The starting design is an 86-residue helical minibinder set against small ribosomal subunit protein bS6 from an Omnitrophica bacterium. All structures and binding effects described here come from computation, not experiment.

Target: MPAYEAMIIFRPGLGEEEQKARVSEVENILKENQAALQSSQVFGKRRLAYEINKYKEGLYYLINFSASGGAAVSRLKAACNINENVLRVLVVKKEAKSG

Starting design: SDVEEHKALLRRFTNRIKRNVKNAPDGELDALFDELEGVAQFMPPKVRRRVRRIVRKAKKAGLSAKASRRVMNKIIKIYLKFLNAQ

This is the structural model for those sequences.
Amino acid sequence: MPAYEAMIIFRPGLGEEEQKARVSEVENILKENQAALQSSQVFGKRRLAYEINKYKEGLYYLINFSASGGAAVSRLKAACNINENVLRVLVVKKEAKSG
Amino acid sequence: SDVEEHKALLRRFTNRIKRNVKNAPDGELDALFDELEGVAQFMPPKVRRRVRRIVRKAKKAGLSAKASRRVMNKIIKIYLKFLNAQ
């Protein structure tokens, strides 16, 4: 199954419970679309290189998953695009093993 | 610094796309354009607008696979020039 990494920036100002809920939402979208989670890690709040939607900071979240087909990736991007708590989303397919 | 960590993450993602542009089958090129548009969302507005224009033109033109890879490598060079700048 192809592997992917996503970087998601949430708006700053989310409390710990809100952060856990937002992460669970992402994880559930992937699971509901036949993706296997490999890792899920909040890096914490970071200053952005430039202002995004008037925010100067963002909460960085990285998630690694594997999925066959494109449905999990498409649904994750779509859900993030309508989510007011998500400033940016990037999903990139990981290389097959070298060798 | 936070800015350098942001750029380092984006370099990692961009270099992954670069490798995939070289190696992916022709049928996956549309997905790679989508990934490059995703990276544009993390770029300053001027860079983002330039790249979006390039991608839109390439998709309208219906480029061959070889020409599409050339366009994607151009976009990647734009990104890495910004990400590697001080």

The binder lays its first two helices across the target's strands. Binder Phe13 rests on target Met7, Leu62, Leu90 and Val92, while binder Phe42 meets Met7, Ile9 and the stretch from Arg88 to Leu90. Around them, binder His6 hydrogen-bonds to target Tyr60, and binder Arg12, Arg16, Arg19 and Glu28 form salt bridges. Each design below is compared with its parent, the best design up to that point.

## Design 1: Positions 2, 17, 35 and 42

What happens on changing aspartate 2 to glutamate, isoleucine 17 to leucine, glutamate 35 to phenylalanine and phenylalanine 42 to alanine?

Result: This is expected to be a much weaker binder. No reliable pose emerges, so the new contacts are unknown. In the parent, Asp2 touches target Arg46 and Arg47, and Ile17 and Glu35 touch Val92. Alanine also lacks the ring of Phe42, but the blame cannot be divided.

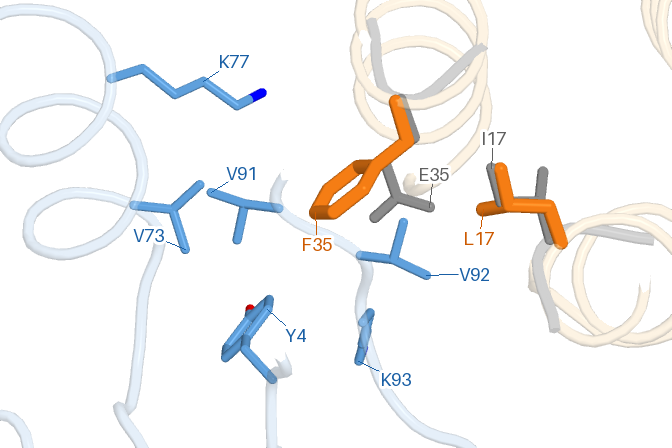
Glutamate 35 to phenylalanine and isoleucine 17 to leucine, laid onto the parent's pose near target Val92 and Lys93, with old side chains gray, new ones orange and target residues blue. In every panel, a dashed line is a polar contact in that particular model; the text goes by what most predictions agree on, which may be fewer bonds.

## Design 2: A hydroxyl at 42

What does phenylalanine 42 to tyrosine do alone?

Result: It is expected to reduce affinity sharply. The ring still meets target Met7, Ile9, Arg88 and Leu90, but the Val89 contact and a backbone hydrogen bond to Tyr50 disappear. This largely hydrophobic patch may accommodate a hydroxyl poorly.

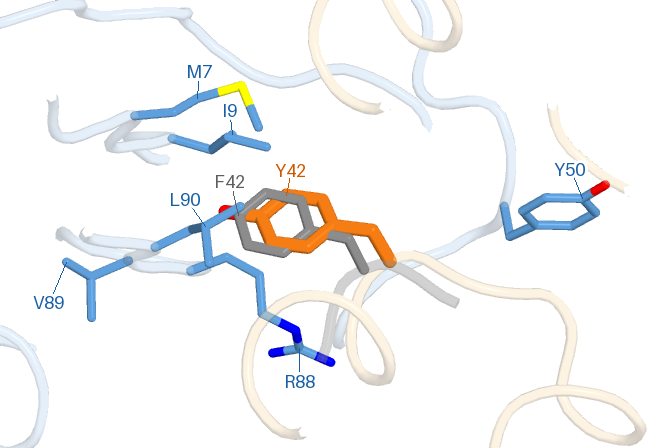
Phenylalanine 42 to tyrosine, with target Met7, Ile9 and Leu90.

## Design 3: Positions 2, 13, 42 and 48

What about aspartate 2 to threonine, phenylalanine 13 to tyrosine, phenylalanine 42 to tyrosine and arginine 48 to glycine?

Result: The set is predicted to be very damaging, and it cannot be placed on the target with confidence. Both central rings acquire hydroxyls. Tyr42 alone already carries a large penalty, so little can be learned about the other edits.

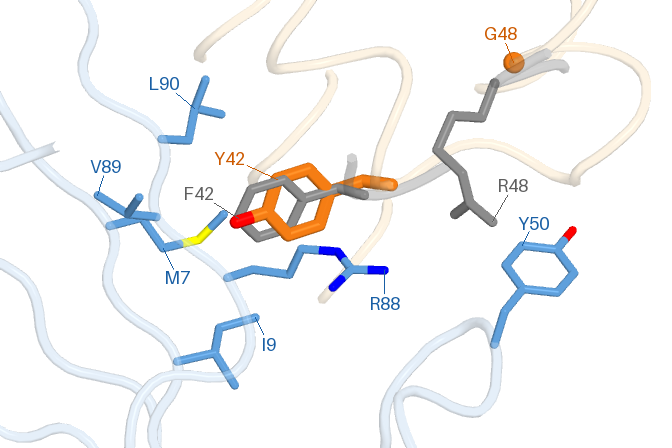
Phenylalanine 42 to tyrosine and arginine 48 to glycine, with target Tyr50, Arg88 and Leu90.

## Design 4: Positions 3, 20, 34 and 42

How does the binder fare with valine 3 to alanine, asparagine 20 to glutamine, aspartate 34 to leucine and phenylalanine 42 to leucine?

Result: The modelled interaction gets far weaker. Leu42 keeps target Arg88 and Leu90 but no longer reaches Met7 or Ile9, suggesting that hydrophobicity alone may not replace the ring. Ala3 only grazes target Ala49, Gln20 preserves the bond to Lys93's backbone, and Leu34 has no lasting contact. No edit is isolated.

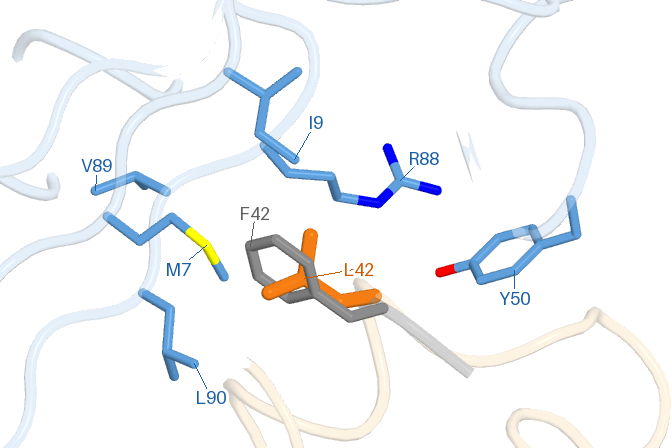
Phenylalanine 42 to leucine, with target Met7, Ile9, Arg88 and Leu90.

## Design 5: An acid at 42

How does phenylalanine 42 to aspartate compare?

Result: It is a poorer predicted binder. Asp42 retains target Arg88 and the backbone bond to Tyr50, but gives up Met7, Ile9, Val89 and Leu90. Lost hydrophobic packing is the likely cost. The penalty is smaller than tyrosine's, perhaps because an acid suits the neighboring arginine.

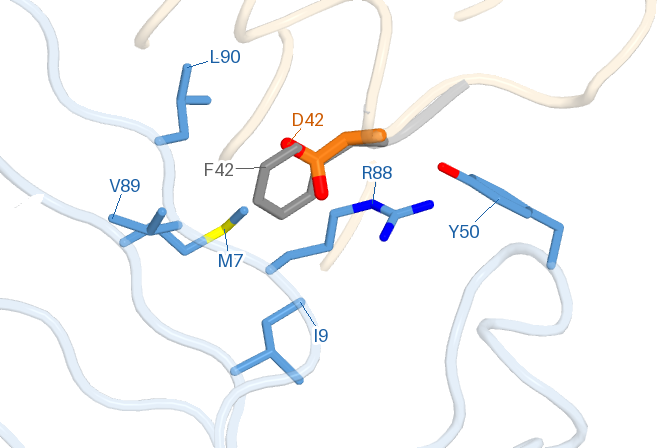
Phenylalanine 42 to aspartate, with target Tyr50, Arg88 and Leu90.

## Design 6: The end of helix 2

What follows from glutamate 35 to tyrosine, phenylalanine 42 to serine, methionine 43 to isoleucine and proline 44 to lysine?

Result: Together they are expected to reduce affinity greatly. Ser42 leaves the hydrophobic patch uncovered, and positions 42 to 44 now only brush target Tyr50. Tyr35 lies against target Val92 and Lys93 without glutamate's hydrogen bond. Any of these losses could contribute.

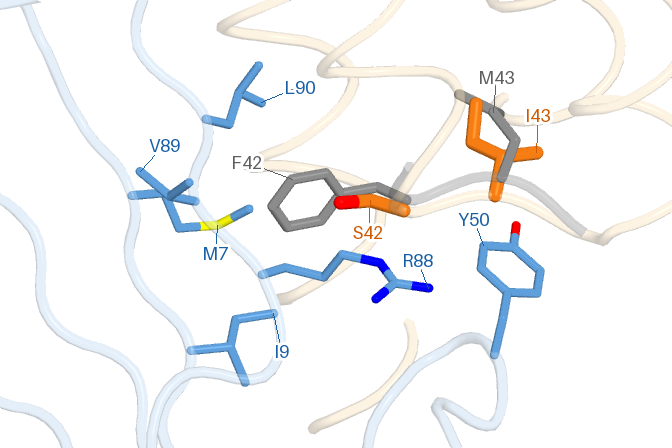
Phenylalanine 42 to serine and methionine 43 to isoleucine, with target Tyr50 and Arg88.

## Design 7: An acid at 6

Does histidine 6 to aspartate, early in helix 1, make a difference?

Result: It is predicted to be tolerated, with no clear change. Asp6 keeps the hydrogen bond to target Tyr60, adds one to Ala49's backbone and touches Leu48. Elsewhere, binder Arg19 loses its salt bridge to target Glu95, so gains and losses may cancel.

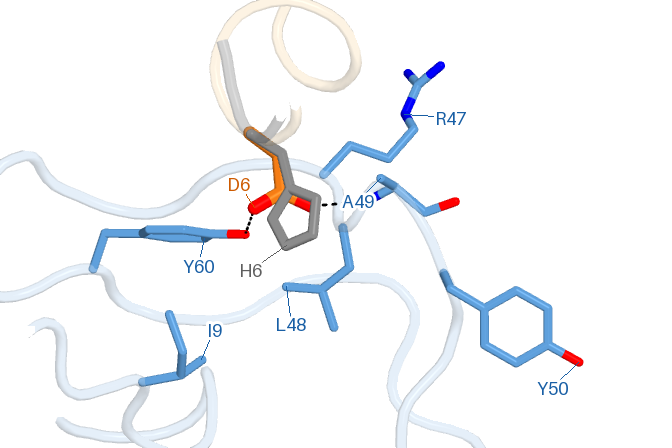
Histidine 6 to aspartate, with target Leu48, Ala49 and Tyr60.

## Design 8: A methyl at 6

And histidine 6 to alanine?

Result: This edit is expected to enhance affinity, and the design becomes the parent. Ala6 touches target Ala49 and gives up Tyr60, while binder Val3 shifts from target Ala49 to Arg47. The lost hydrogen bonds do not explain a gain. Alanine's small size and preference for helices may help.

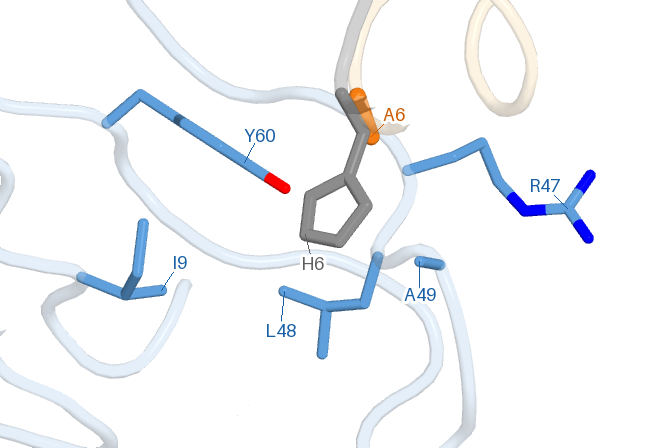
Histidine 6 to alanine, with target Arg47, Ala49 and Tyr60.

## Design 9: Positions 6, 19, 35 and 45

What comes of alanine 6 to threonine, arginine 19 to isoleucine, glutamate 35 to phenylalanine and proline 45 to aspartate?

Result: A far weaker binder is expected. Thr6 gains hydrogen bonds to target Tyr60 and Arg47's backbone. However, Ile19 cannot form the salt bridge to Glu95, Phe35 trades the Lys93 bond for contact with Val91, and Asp45 lets go of Tyr50. Their separate costs are unknown.

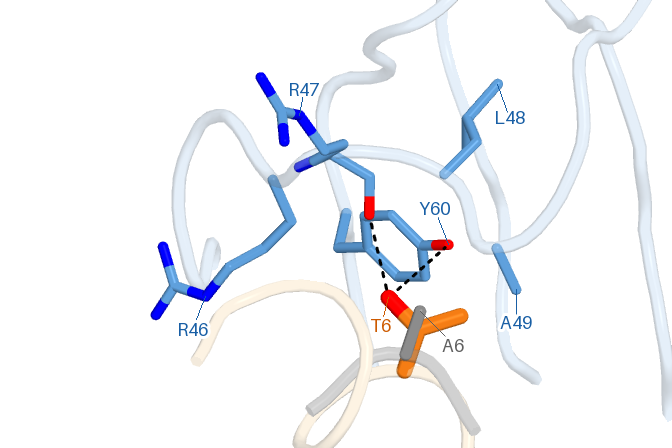
Alanine 6 to threonine, with target Arg47, Ala49 and Tyr60.

## Design 10: Charge at 48

What does arginine 48 to glutamate do in helix 3?

Result: The modelled interaction gets stronger, and this design takes over as parent. Binder Arg48 sat near target Arg88, putting positive charges together. Glu48 makes no persistent contact, so relief of repulsion is the likely benefit.

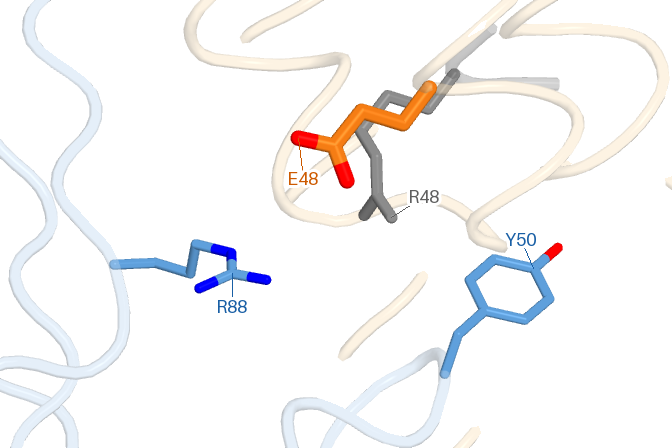
Arginine 48 to glutamate, with target Tyr50 and Arg88.

## Design 11: Positions 15, 16, 32 and 82

What is the effect of asparagine 15 to arginine, arginine 16 to glutamate, leucine 32 to valine and phenylalanine 82 to methionine?

Result: The combination is predicted to be advantageous, and all four edits carry forward. Glu16 loses arginine's contacts with target Glu5 and Val92 but stays against Lys94, whose charge it complements. Met82 keeps a backbone bond to target Tyr50 and adds packing there. Positions 15 and 32 have no regular target contact before or after. No single edit can take the credit.

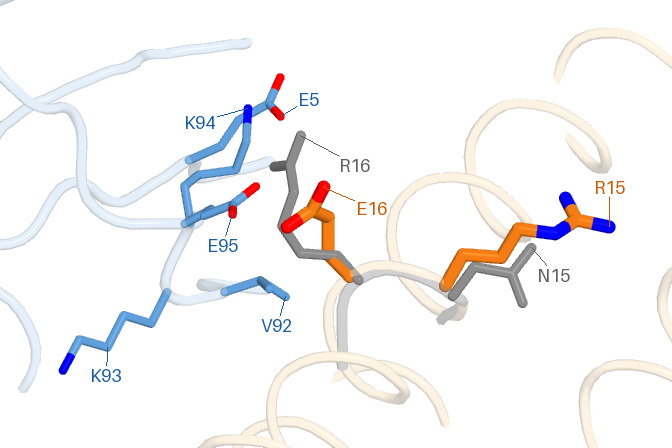
Arginine 16 to glutamate and asparagine 15 to arginine, with target Glu5, Val92 and Lys94.

## Design 12: Aspartate at 6 again

How does alanine 6 to aspartate fare in this parent?

Result: It is a much poorer predicted binder. Asp6 again hydrogen-bonds to target Tyr60 and Ala49's backbone, while binder Lys7 loses target Tyr50. Stripping water from a charged group may cost more than those bonds repay. Aspartate matched histidine earlier, but the comparison now is with alanine, in a changed background.

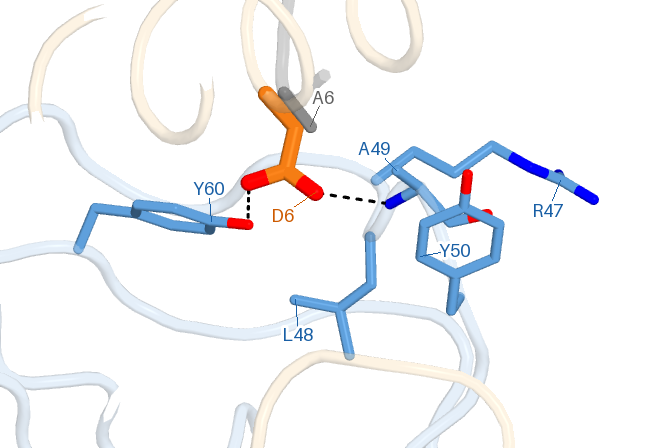
Alanine 6 to aspartate, with target Ala49, Tyr50 and Tyr60.

## Design 13: A neutral residue at 48

Does glutamate 48 to methionine matter?

Result: Predicted affinity is essentially unchanged, and Glu48 stays. Glutamate only skims target Arg88, and methionine makes no lasting contact. This supports the inference that removing the positive charge matters more than adding a negative one.

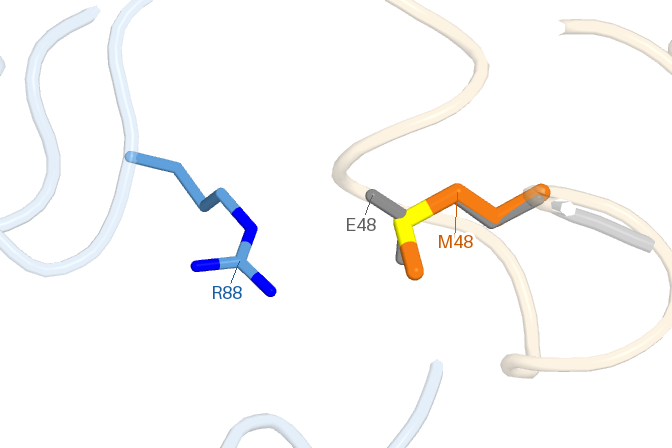
Glutamate 48 to methionine, with target Arg88.

## Design 14: Along helix 1

What happens with valine 3 to tyrosine, leucine 9 to isoleucine, leucine 10 to phenylalanine and glutamate 16 to valine?

Result: The modelled interaction gets much weaker. Tyr3 and Ile9 keep their predecessors' partners, Phe10 settles against target Met7 and Ala49, and Val16 adds target Val92. Binder Lys7, though, loses target Ala49 and Tyr50. The contacts offer no clear explanation, although isoleucine and valine generally suit helices less well than the residues they replace.

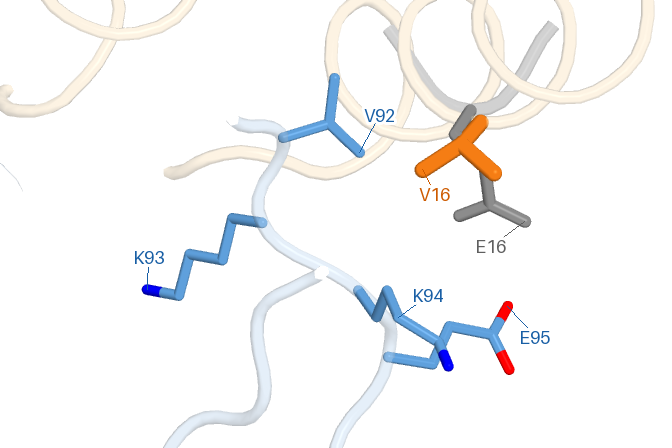
Glutamate 16 to valine, with target Val92 and Lys94.

## Design 15: Threonine at 19

What does arginine 19 to threonine change?

Result: It is predicted to be tolerated, with no clear gain, so the parent stays. Thr19 touches target Glu95 without the salt bridge, while binder Glu16 gains target Val92 and a bond to Glu95's backbone. The bridge appears dispensable here.

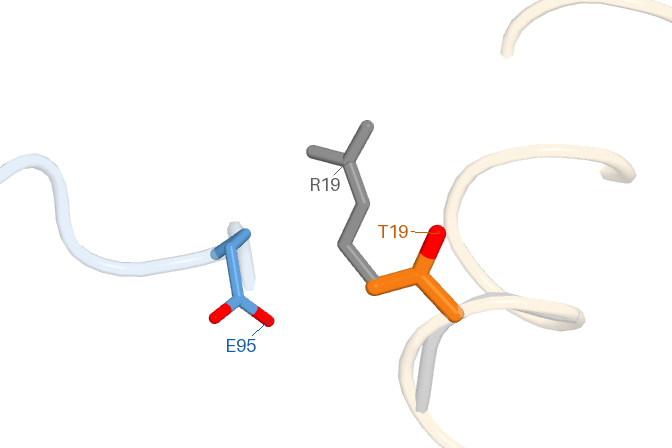
Arginine 19 to threonine, with target Glu95.

## Design 16: A branch at 6

How does alanine 6 to valine fare?

Result: It is expected to reduce affinity. Val6 keeps target Ala49 and exchanges Leu48 for Arg46 and Tyr60. Binder Lys7 loses target Ala49 and Tyr50, and binder Glu16 loses Lys94. The branched side chain may nudge helix 1 out of place.

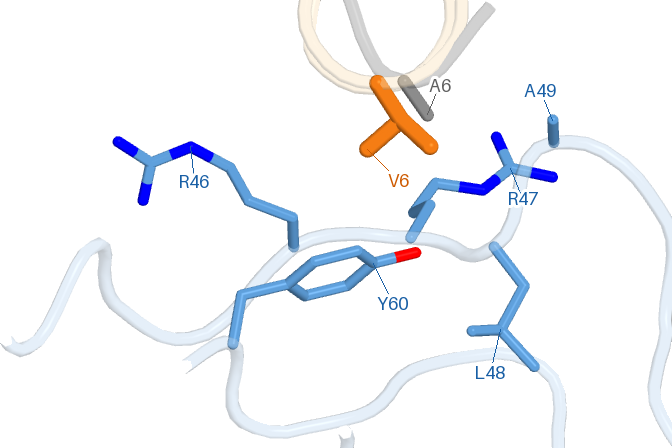
Alanine 6 to valine, with target Arg46, Ala49 and Tyr60.

## What this target wants

The best overall is Design 11, a far better predicted binder than the start. It carries Ala6, Arg15, Glu16, Val32, Glu48 and Met82.

Final design: SDVEEAKALLRRFTREIKRNVKNAPDGELDAVFDELEGVAQFMPPKVERRVRRIVRKAKKAGLSAKASRRVMNKIIKIYLKMLNAQ

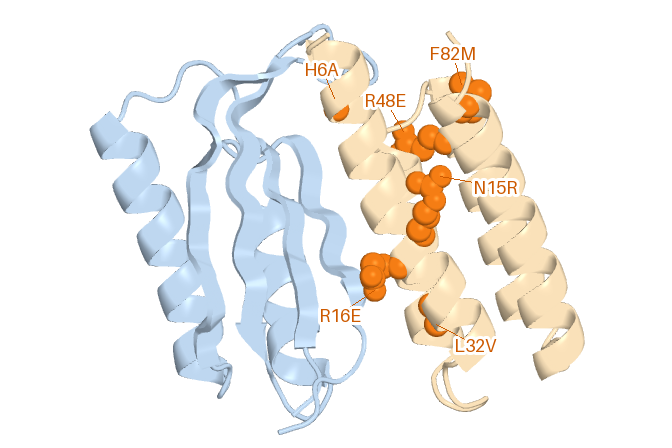
The whole final complex, with the target pale blue, the binder pale orange and side chains that differ from the start as orange spheres.

The predictions favor a hydrophobic center, with binder Phe13 and Phe42 covering the target's strands around Met7 and Leu90, flanked by binder Leu9, Ile17 and Val39. Every design that replaces Phe42 does worse, including those with tyrosine or aspartate alone. Phe13 is never edited alone, so its case rests on its contacts.

At binder position 6, beside target Ala49, the predictions favor alanine over larger or charged side chains, even those that add hydrogen bonds. At position 48, near target Arg88, they favor avoiding a positive charge, with glutamate and methionine serving about equally.

Around the rim, the favored design keeps binder Asn20, Glu28 and Glu35 on target Lys93, Glu16 beside Lys94, and Met82 against Tyr50, though none is tested in isolation. Position 19 accepts either arginine or threonine.